User: An exposed leucine, with arginines close by, marks a helical face of the flagellar protein FliJ from Parvularcula sp. I am looking at a 90-residue minibinder designed against that face.

Target sequence: MTKKKFSETKALLSLTLNRLDVAETALGAALRRLSALDAAIAALVIDRARTADLLSLAAVEPMRRMAALRIEEMRRERRALETECEARQDETRQLLRQRIVLEAELTVLEDGTLRRRRNRA

Starting binder: VLLFDLSDFPDASEDDREDLVELRLLFEALYDAAKDAGPSPVVKIAVRKVETRVRALLRRLRRRGRDRAADRLRRAFRAFQRLMRDLRRR

Predicted starting complex, target first:
């Protein structure tokens, strides 16, 4: 009889479900941050493009240079955030796989218990 | 196995994008589990739950007028179903 094994497997599943909730929340937050950063970059690119016709004004060039530097900085931030999103997707996928395996193990243990009960008669 | 990418859904909302990412990860996890452990009742139940999530997302996409995205998702789900059936033949 493997009541200890069944209890241990249920405890592992509970832990996996808690970790999965944390991982999915973190992934959602990272995806929203990436989307917000993309929107901010796009807005700044558009604003800079609109001042292209004003290049004859001496005051416009420093503004456009500052905008270009900010865009490049934000693109570096985007690359780092994209790497974070990939890592959080990998962790979530791994936890989902662990959940599936543990649920399958519990089903096998329950079927074995049910079979032994029928054989006692 | 990559069934779809977010670039396939350029008009998806943020909520839809999060759901699509989670759905893709679930497809991948189920495929890997079935590949390693073979078919089981738990895998079959999980595939059924995925079908329910796909239908809900398809309805939402179509309600919001995103028919091309809905069609793309439907094709991705059918490709997933074919992959799962092919695993049973090994």

How does the binder sit?

Expert: Its first helix lies across the target's Leu96, between Arg32 at one end of the site and Arg93 and Arg97 toward the other. Its second helix reaches target Ala104. The structures here are all models, so every effect on binding is a prediction too. Each variant is compared with the incumbent, the best design so far.

User: Binder Phe4, in a loop, has no lasting contact with the target. Does phenylalanine 4 to isoleucine make a weaker or stronger partner?

Expert: Apparently neither, in the models. Ile4 makes no lasting contact either, and the starting design remains the incumbent.

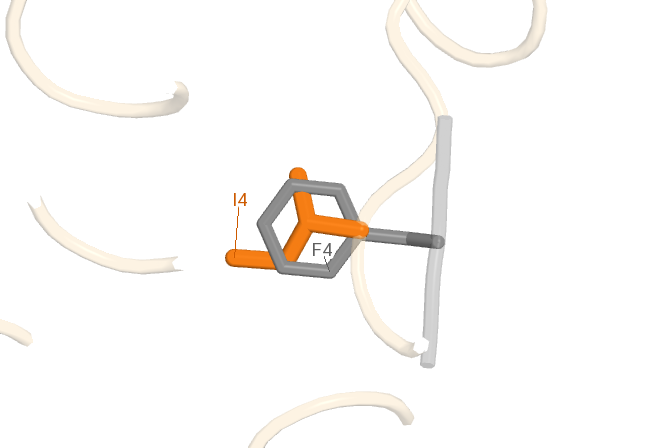
Phenylalanine 4 to isoleucine, with no target residue near enough to draw; close-ups show old side chains in gray, new ones in orange and target residues in blue. Throughout, dashed lines are the polar contacts of just the one model drawn; the text goes by what most predictions agree on, which may be fewer bonds.

User: Leu25, on the binder's first helix, packs against target Gln89, Thr92 and Arg93. Would leucine 25 to asparagine be a step backward?

Expert: Yes, predicted binding worsens greatly, and the models find no reliable placement for the binder. A shorter, polar amide is probably a poor substitute for leucine against the carbon-rich parts of those side chains.

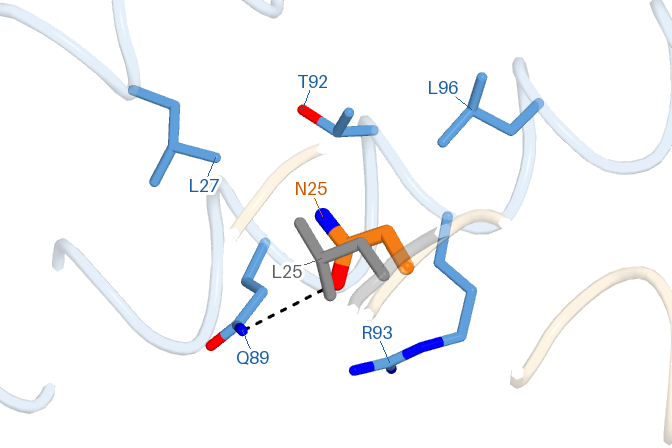
Leucine 25 to asparagine, with target Leu27, Gln89, Thr92, Arg93 and Leu96.

User: Besides that leucine, the binder has Glu28, which lies against target Arg93 and forms a salt bridge with it. Where does leucine 25 to arginine with glutamate 28 to arginine land relative to the incumbent?

Expert: Far below it, by prediction, with no trustworthy docking. Two new positive charges beside Arg93 plausibly repel it, though the effects of the substitutions cannot be separated.

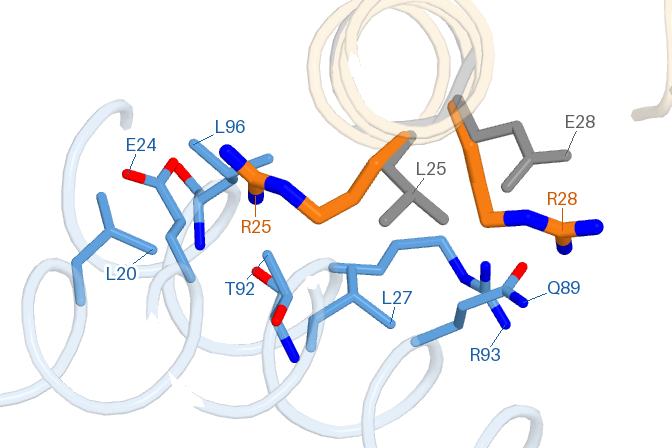
Leucine 25 and glutamate 28 to arginine, overlaid on the earlier pose, with target residues including Gln89, Thr92, Arg93 and Leu96.

User: At those same two positions facing Arg93, predict the consequence of leucine 25 to lysine with glutamate 28 to lysine.

Expert: Probably much weaker engagement, and the modelled placement is again uncertain. Lysine is slimmer than arginine but still positive, so this pair likely also trades hydrophobic packing and a salt bridge for repulsion.

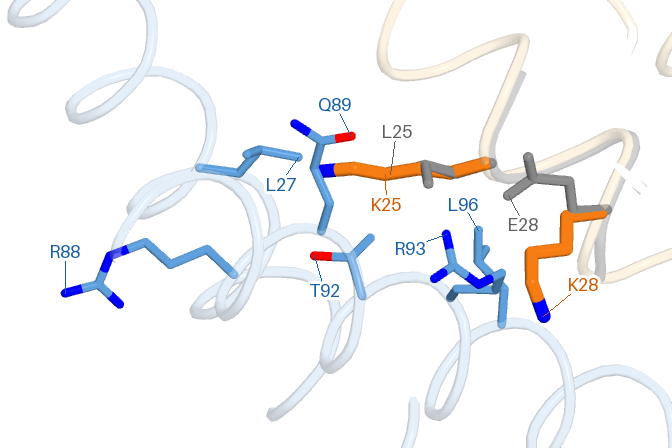
Leucine 25 and glutamate 28 to lysine, overlaid on the earlier pose, with target residues including Gln89, Thr92, Arg93 and Leu96.

User: Is leucine 25 to tryptophan, again against target Gln89, Thr92 and Arg93, predicted to strengthen or weaken binding?

Expert: To weaken it greatly, with no dependable bound arrangement. Tryptophan is hydrophobic but probably too bulky. Together, these variants suggest that position 25 needs both leucine's nonpolar character and roughly its size.

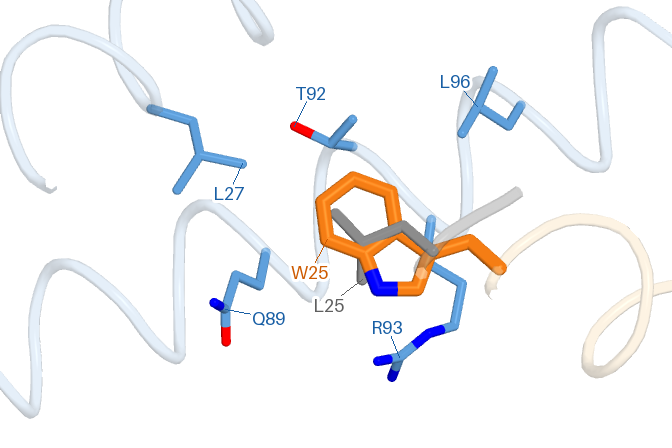
Leucine 25 to tryptophan, with target Leu27, Gln89, Thr92, Arg93 and Leu96.

User: Glu18, on the binder's first helix, rests on target Leu31 and Arg32 and forms a salt bridge with the arginine. Does glutamate 18 to serine give a weaker or stronger partner?

Expert: Weaker, the models suggest. Ser18 keeps no regular contact, presumably because it lacks both the reach and the negative charge to hold Arg32.

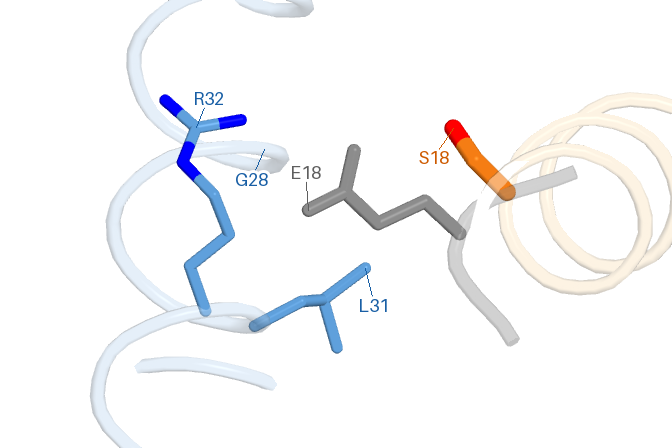
Glutamate 18 to serine, with target Gly28, Leu31 and Arg32.

User: On that helix, Glu22 only grazes target Glu24, and Ala33 only grazes target Arg97 and Ile100. Would glutamate 22 to isoleucine with alanine 33 to glutamine be a step backward?

Expert: No, a large predicted step forward, and this variant becomes the incumbent. Ile22 packs against target Glu24, while Gln33 hydrogen-bonds to Arg97 and lies against it and Val101. Binder Ala46 also settles onto target Ile100. Removing an acid beside another acid may help, as may filling a gap with a longer polar side chain, but neither substitution can be credited alone.

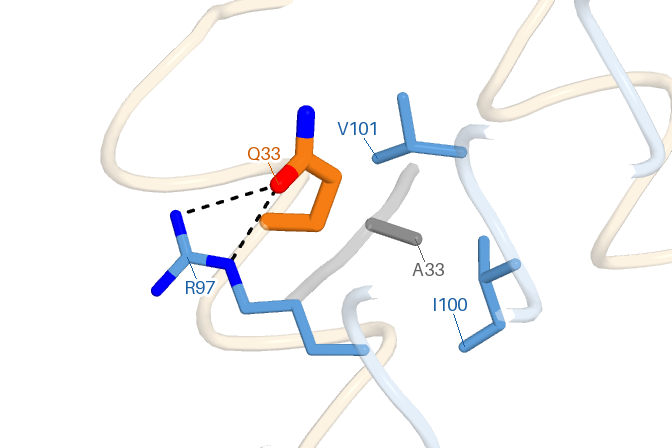
Alanine 33 to glutamine, with target Arg97, Ile100 and Val101.

User: Lys49, on the binder's second helix, brushes target Glu103 and Thr107. Where does lysine 49 to glutamine land against the new incumbent?

Expert: On par, as predicted, so it is not kept. Gln49 skims the same residues plus Ala104, suggesting that the lysine's charge contributes little at this edge.

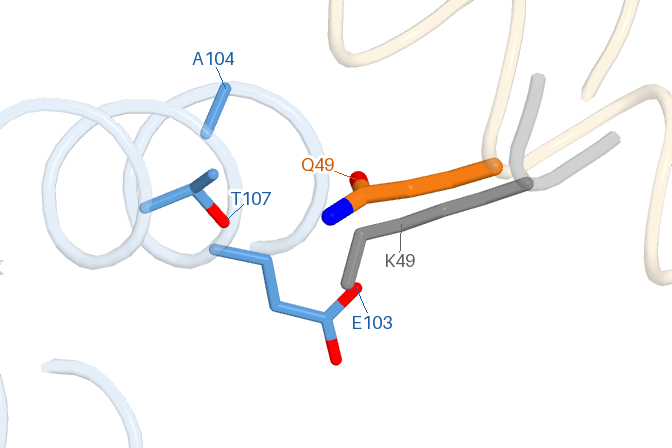
Lysine 49 to glutamine, with target Glu103, Ala104 and Thr107.

User: The binder's last residue, Arg90, has no stable target contact. What do you predict for arginine 90 to glutamine?

Expert: Probably no change in engagement. Gln90 also stays clear of the target. Binder Val42 picks up packing on target Val101, without evident benefit, and the incumbent stands.

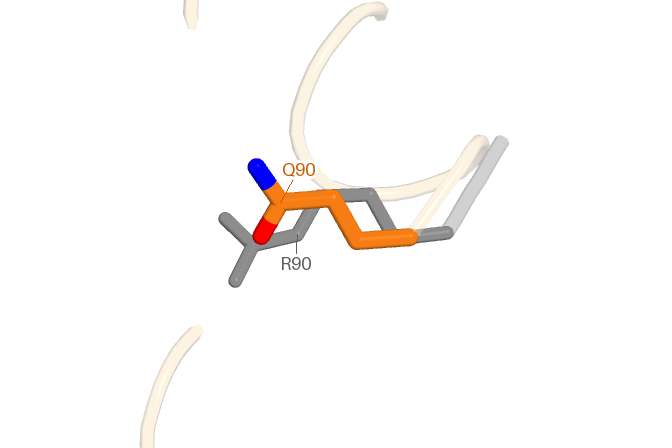
Arginine 90 to glutamine, with no target residue near enough to draw.

User: Asp36, on the binder's first helix, forms a salt bridge with target Arg97. Is aspartate 36 to asparagine expected to strengthen or weaken binding?

Expert: Expected to weaken it. Asn36 hardly reaches Arg97, and binder Gln33 stops packing against that arginine. Since asparagine is nearly the same shape as aspartate, the missing charge is the likely cause.

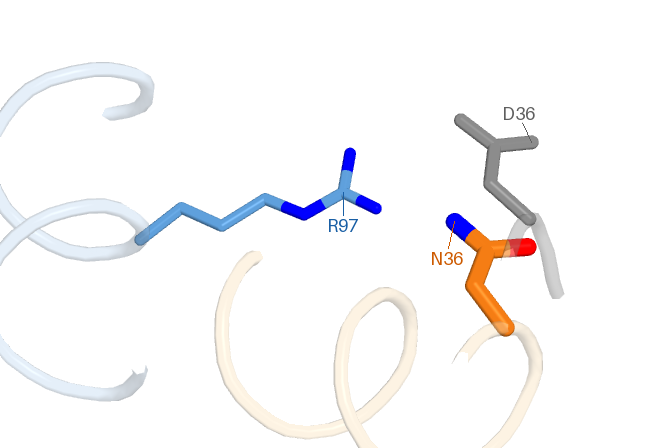
Aspartate 36 to asparagine, with target Arg97.

User: Binder Arg24 hydrogen-bonds to target Gln89, and binder Asp32 lightly touches target Arg93 and Arg97. Does arginine 24 to glutamine with aspartate 32 to tyrosine make a weaker or stronger partner?

Expert: Weaker, it appears from the models. Gln24 loses the hydrogen bond, and Tyr32 merely grazes Arg97. Binder Leu26, Gln33 and Ile45 also lose packing on target Ile100, Val101 and Ala104, respectively. The lost bond, the removal of an acid near two arginines, or both could be responsible.

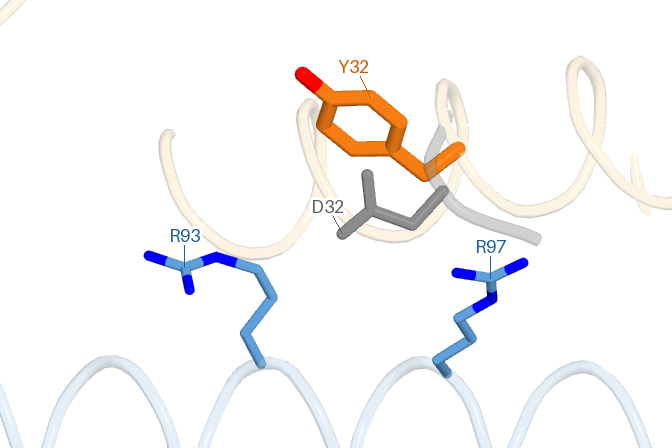
Aspartate 32 to tyrosine, with target Arg93 and Arg97.

User: Leu6, in the binder's opening loop, has no persistent target contact. Would leucine 6 to tryptophan be a step backward?

Expert: No, a predicted step forward, and it joins Ile22 and Gln33 in the incumbent. Trp6 lies against target Leu31 and Ser35, its broad ring probably covering surface that leucine cannot reach. Binder Val42 gains packing on target Val101, while binder Val21 and Leu30 lose theirs on Gln89 and Ile100.

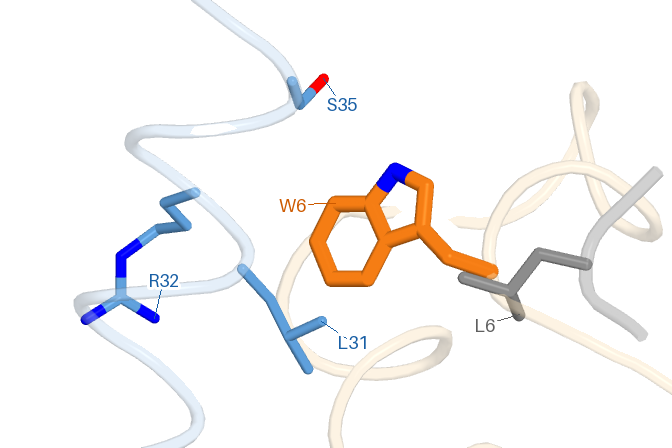
Leucine 6 to tryptophan, with target Leu31, Arg32 and Ser35.

User: Binder Phe4 still has no lasting target contact. With Trp6 present, where does phenylalanine 4 to isoleucine land?

Expert: Below the incumbent, according to the prediction. Ile4 makes no contact of its own, but Trp6 comes away from target Leu31 and Ser35, even as binder Leu30 regains Ile100. Phe4 may help position the tryptophan, which would explain why the same substitution is neutral when position 6 is leucine.

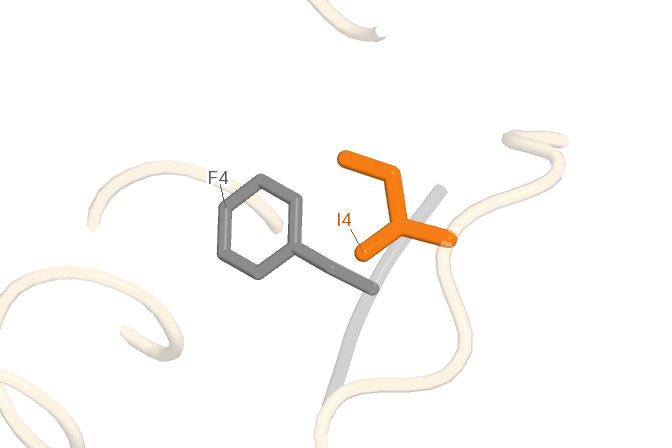
Phenylalanine 4 to isoleucine in the Trp6 design, with no target residue near enough to draw.

User: Ala37, on the binder's first helix, makes no regular target contact. Predict the consequence of alanine 37 to glutamate.

Expert: Probably no change in engagement, so Ala37 stays. Glu37 finds no partner, and binder Val42 slips off target Val101. An added acid seems to bring nothing unless it can reach a positive charge.

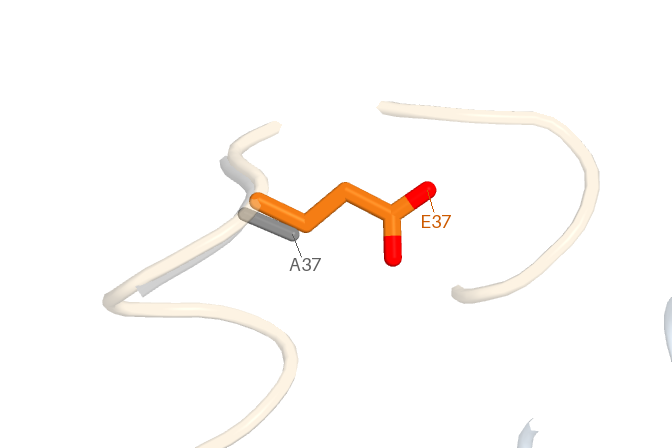
Alanine 37 to glutamate, with no target residue near enough to draw.

User: Ile45, on the binder's second helix, packs against target Ala104 and Thr107. Is isoleucine 45 to alanine predicted to strengthen or weaken binding?

Expert: Neither; predicted binding stays about the same, and the incumbent is unchanged. Ala45 loses those contacts, and binder Gln33 and Val42 leave target Val101. Meanwhile binder Leu30 meets target Ile100, and the backbone of binder Asp32 hydrogen-bonds to Arg97. These gains may compensate, or this edge may simply matter little.

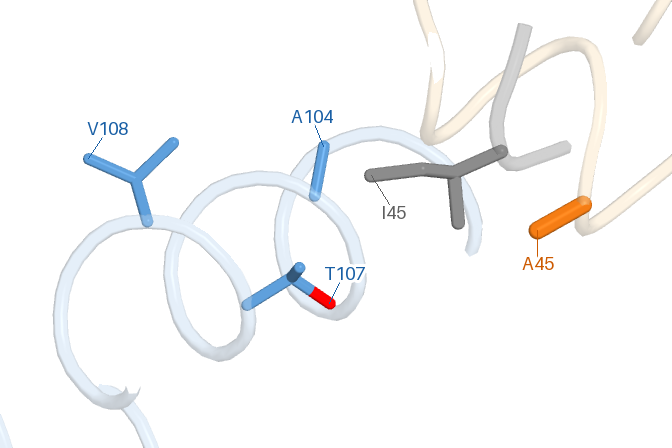
Isoleucine 45 to alanine, with target Ala104, Thr107 and Val108.

User: Asp5, in the binder's loop, has no stable target contact. Does aspartate 5 to serine give a weaker or stronger partner?

Expert: Apparently neither, by prediction, and it is not carried forward. Ser5 also stays off the target, while binder Leu30 picks up Ile100. Trp6 keeps its contacts, so it seems not to depend on this neighbor.

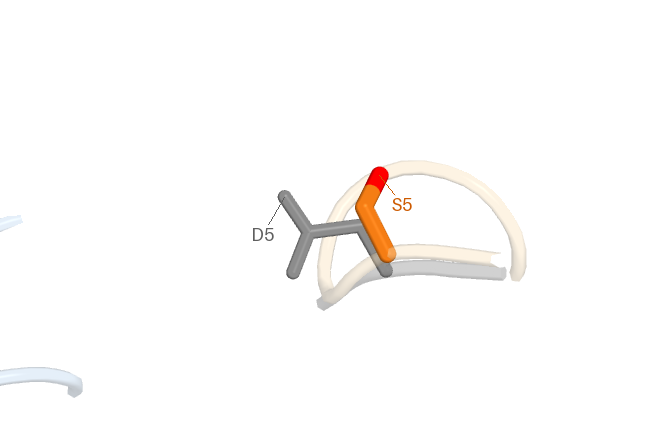
Aspartate 5 to serine, with no target residue near enough to draw.

User: Back to binder Asp32, with its light touch on target Arg93 and Arg97. Would aspartate 32 to proline be a step backward?

Expert: Yes, predicted binding worsens greatly. Pro32 just brushes Arg97, and binder Gln33 loses its hydrogen bond there. Binder Trp6 and Glu14 lose packing on target Ser35 and Arg32, although Val21 and Leu30 regain Gln89 and Ile100. Proline cannot donate a backbone hydrogen bond and probably distorts the main binding helix. As with tyrosine here, losing the acid may also count.

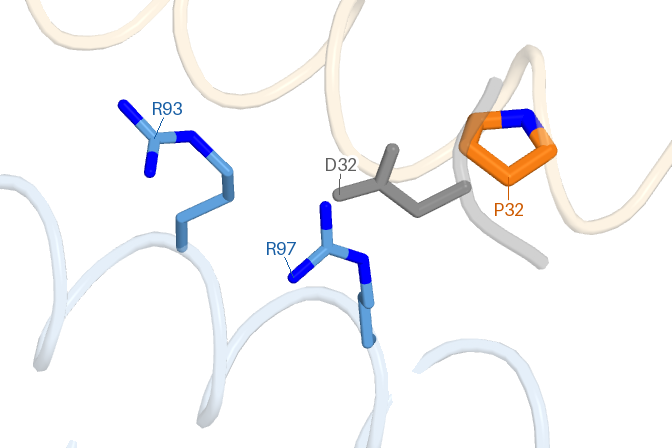
Aspartate 32 to proline, with target Arg93 and Arg97.

User: Binder Leu26 packs against target Leu96 and Ile100, and Glu28 has its salt bridge to Arg93. Where does leucine 26 to alanine with glutamate 28 to alanine land?

Expert: Far below the incumbent, in the models. Ala26 scarcely reaches either partner, and Ala28 still lies against Arg93 but cannot pair with its charge. Binder Trp6 and Val42 lose target Ser35 and Val101, while Leu30 gains Ile100. Lost hydrophobic cover and the missing salt bridge may both contribute, in unknown shares.

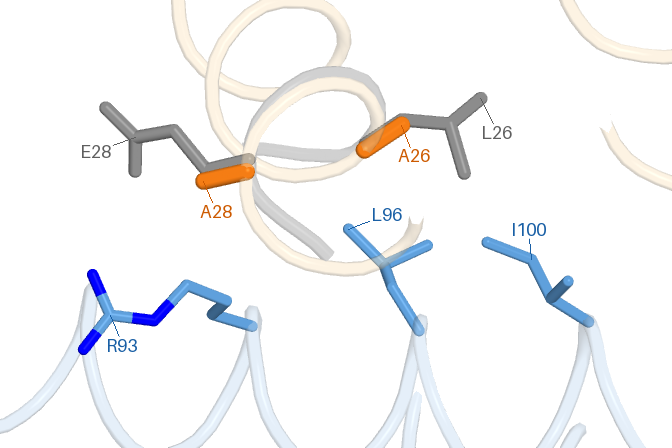
Leucine 26 and glutamate 28 to alanine, with target Arg93, Leu96 and Ile100.

User: Which design comes out best overall?

Expert: The one carrying leucine 6 to tryptophan, glutamate 22 to isoleucine and alanine 33 to glutamine. It is predicted to bind far better than the start, with a confidently modelled interface, though binder Arg53 sits near the like charge of target Arg99.

Final binder: VLLFDWSDFPDASEDDREDLVILRLLFEALYDQAKDAGPSPVVKIAVRKVETRVRALLRRLRRRGRDRAADRLRRAFRAFQRLMRDLRRR

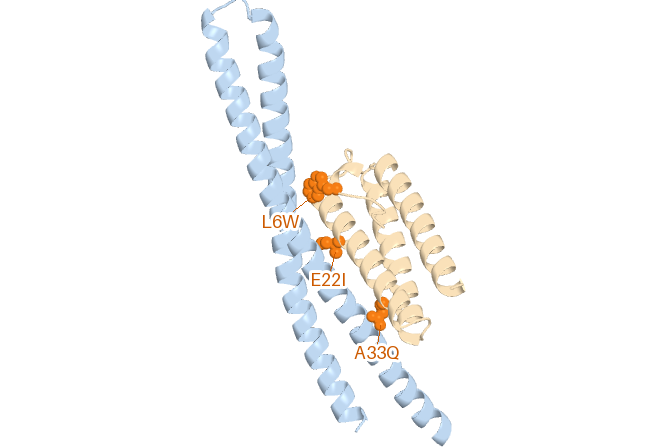
The final complex, with the target in pale blue, the binder in pale orange and side chains that differ from the start as orange spheres.

User: So what does this target want from a binder?

Expert: The predictions favor a helix with a hydrophobic center and acids placed to meet the target's arginines. Binder position 25 suits leucine, against target Gln89, Thr92 and Arg93, and Leu26 covers Leu96 and Ile100. Binder Glu18, Glu28 and Asp36 pair with target Arg32, Arg93 and Arg97, respectively, although the evidence for Leu26 and Glu28 comes only from double substitutions.

The models also favor Ile22 together with Gln33, against target Glu24 and Arg97, and a large aromatic at position 6 over target Leu31 and Ser35, apparently supported by binder Phe4. Binder positions 5, 37, 45, 49 and 90 tolerate the substitutions tried. The predictions argue against polar or bulky residues at 25, positive charges at 25 and 28 together, neutralizing the acids that form salt bridges, and proline within the binding helix.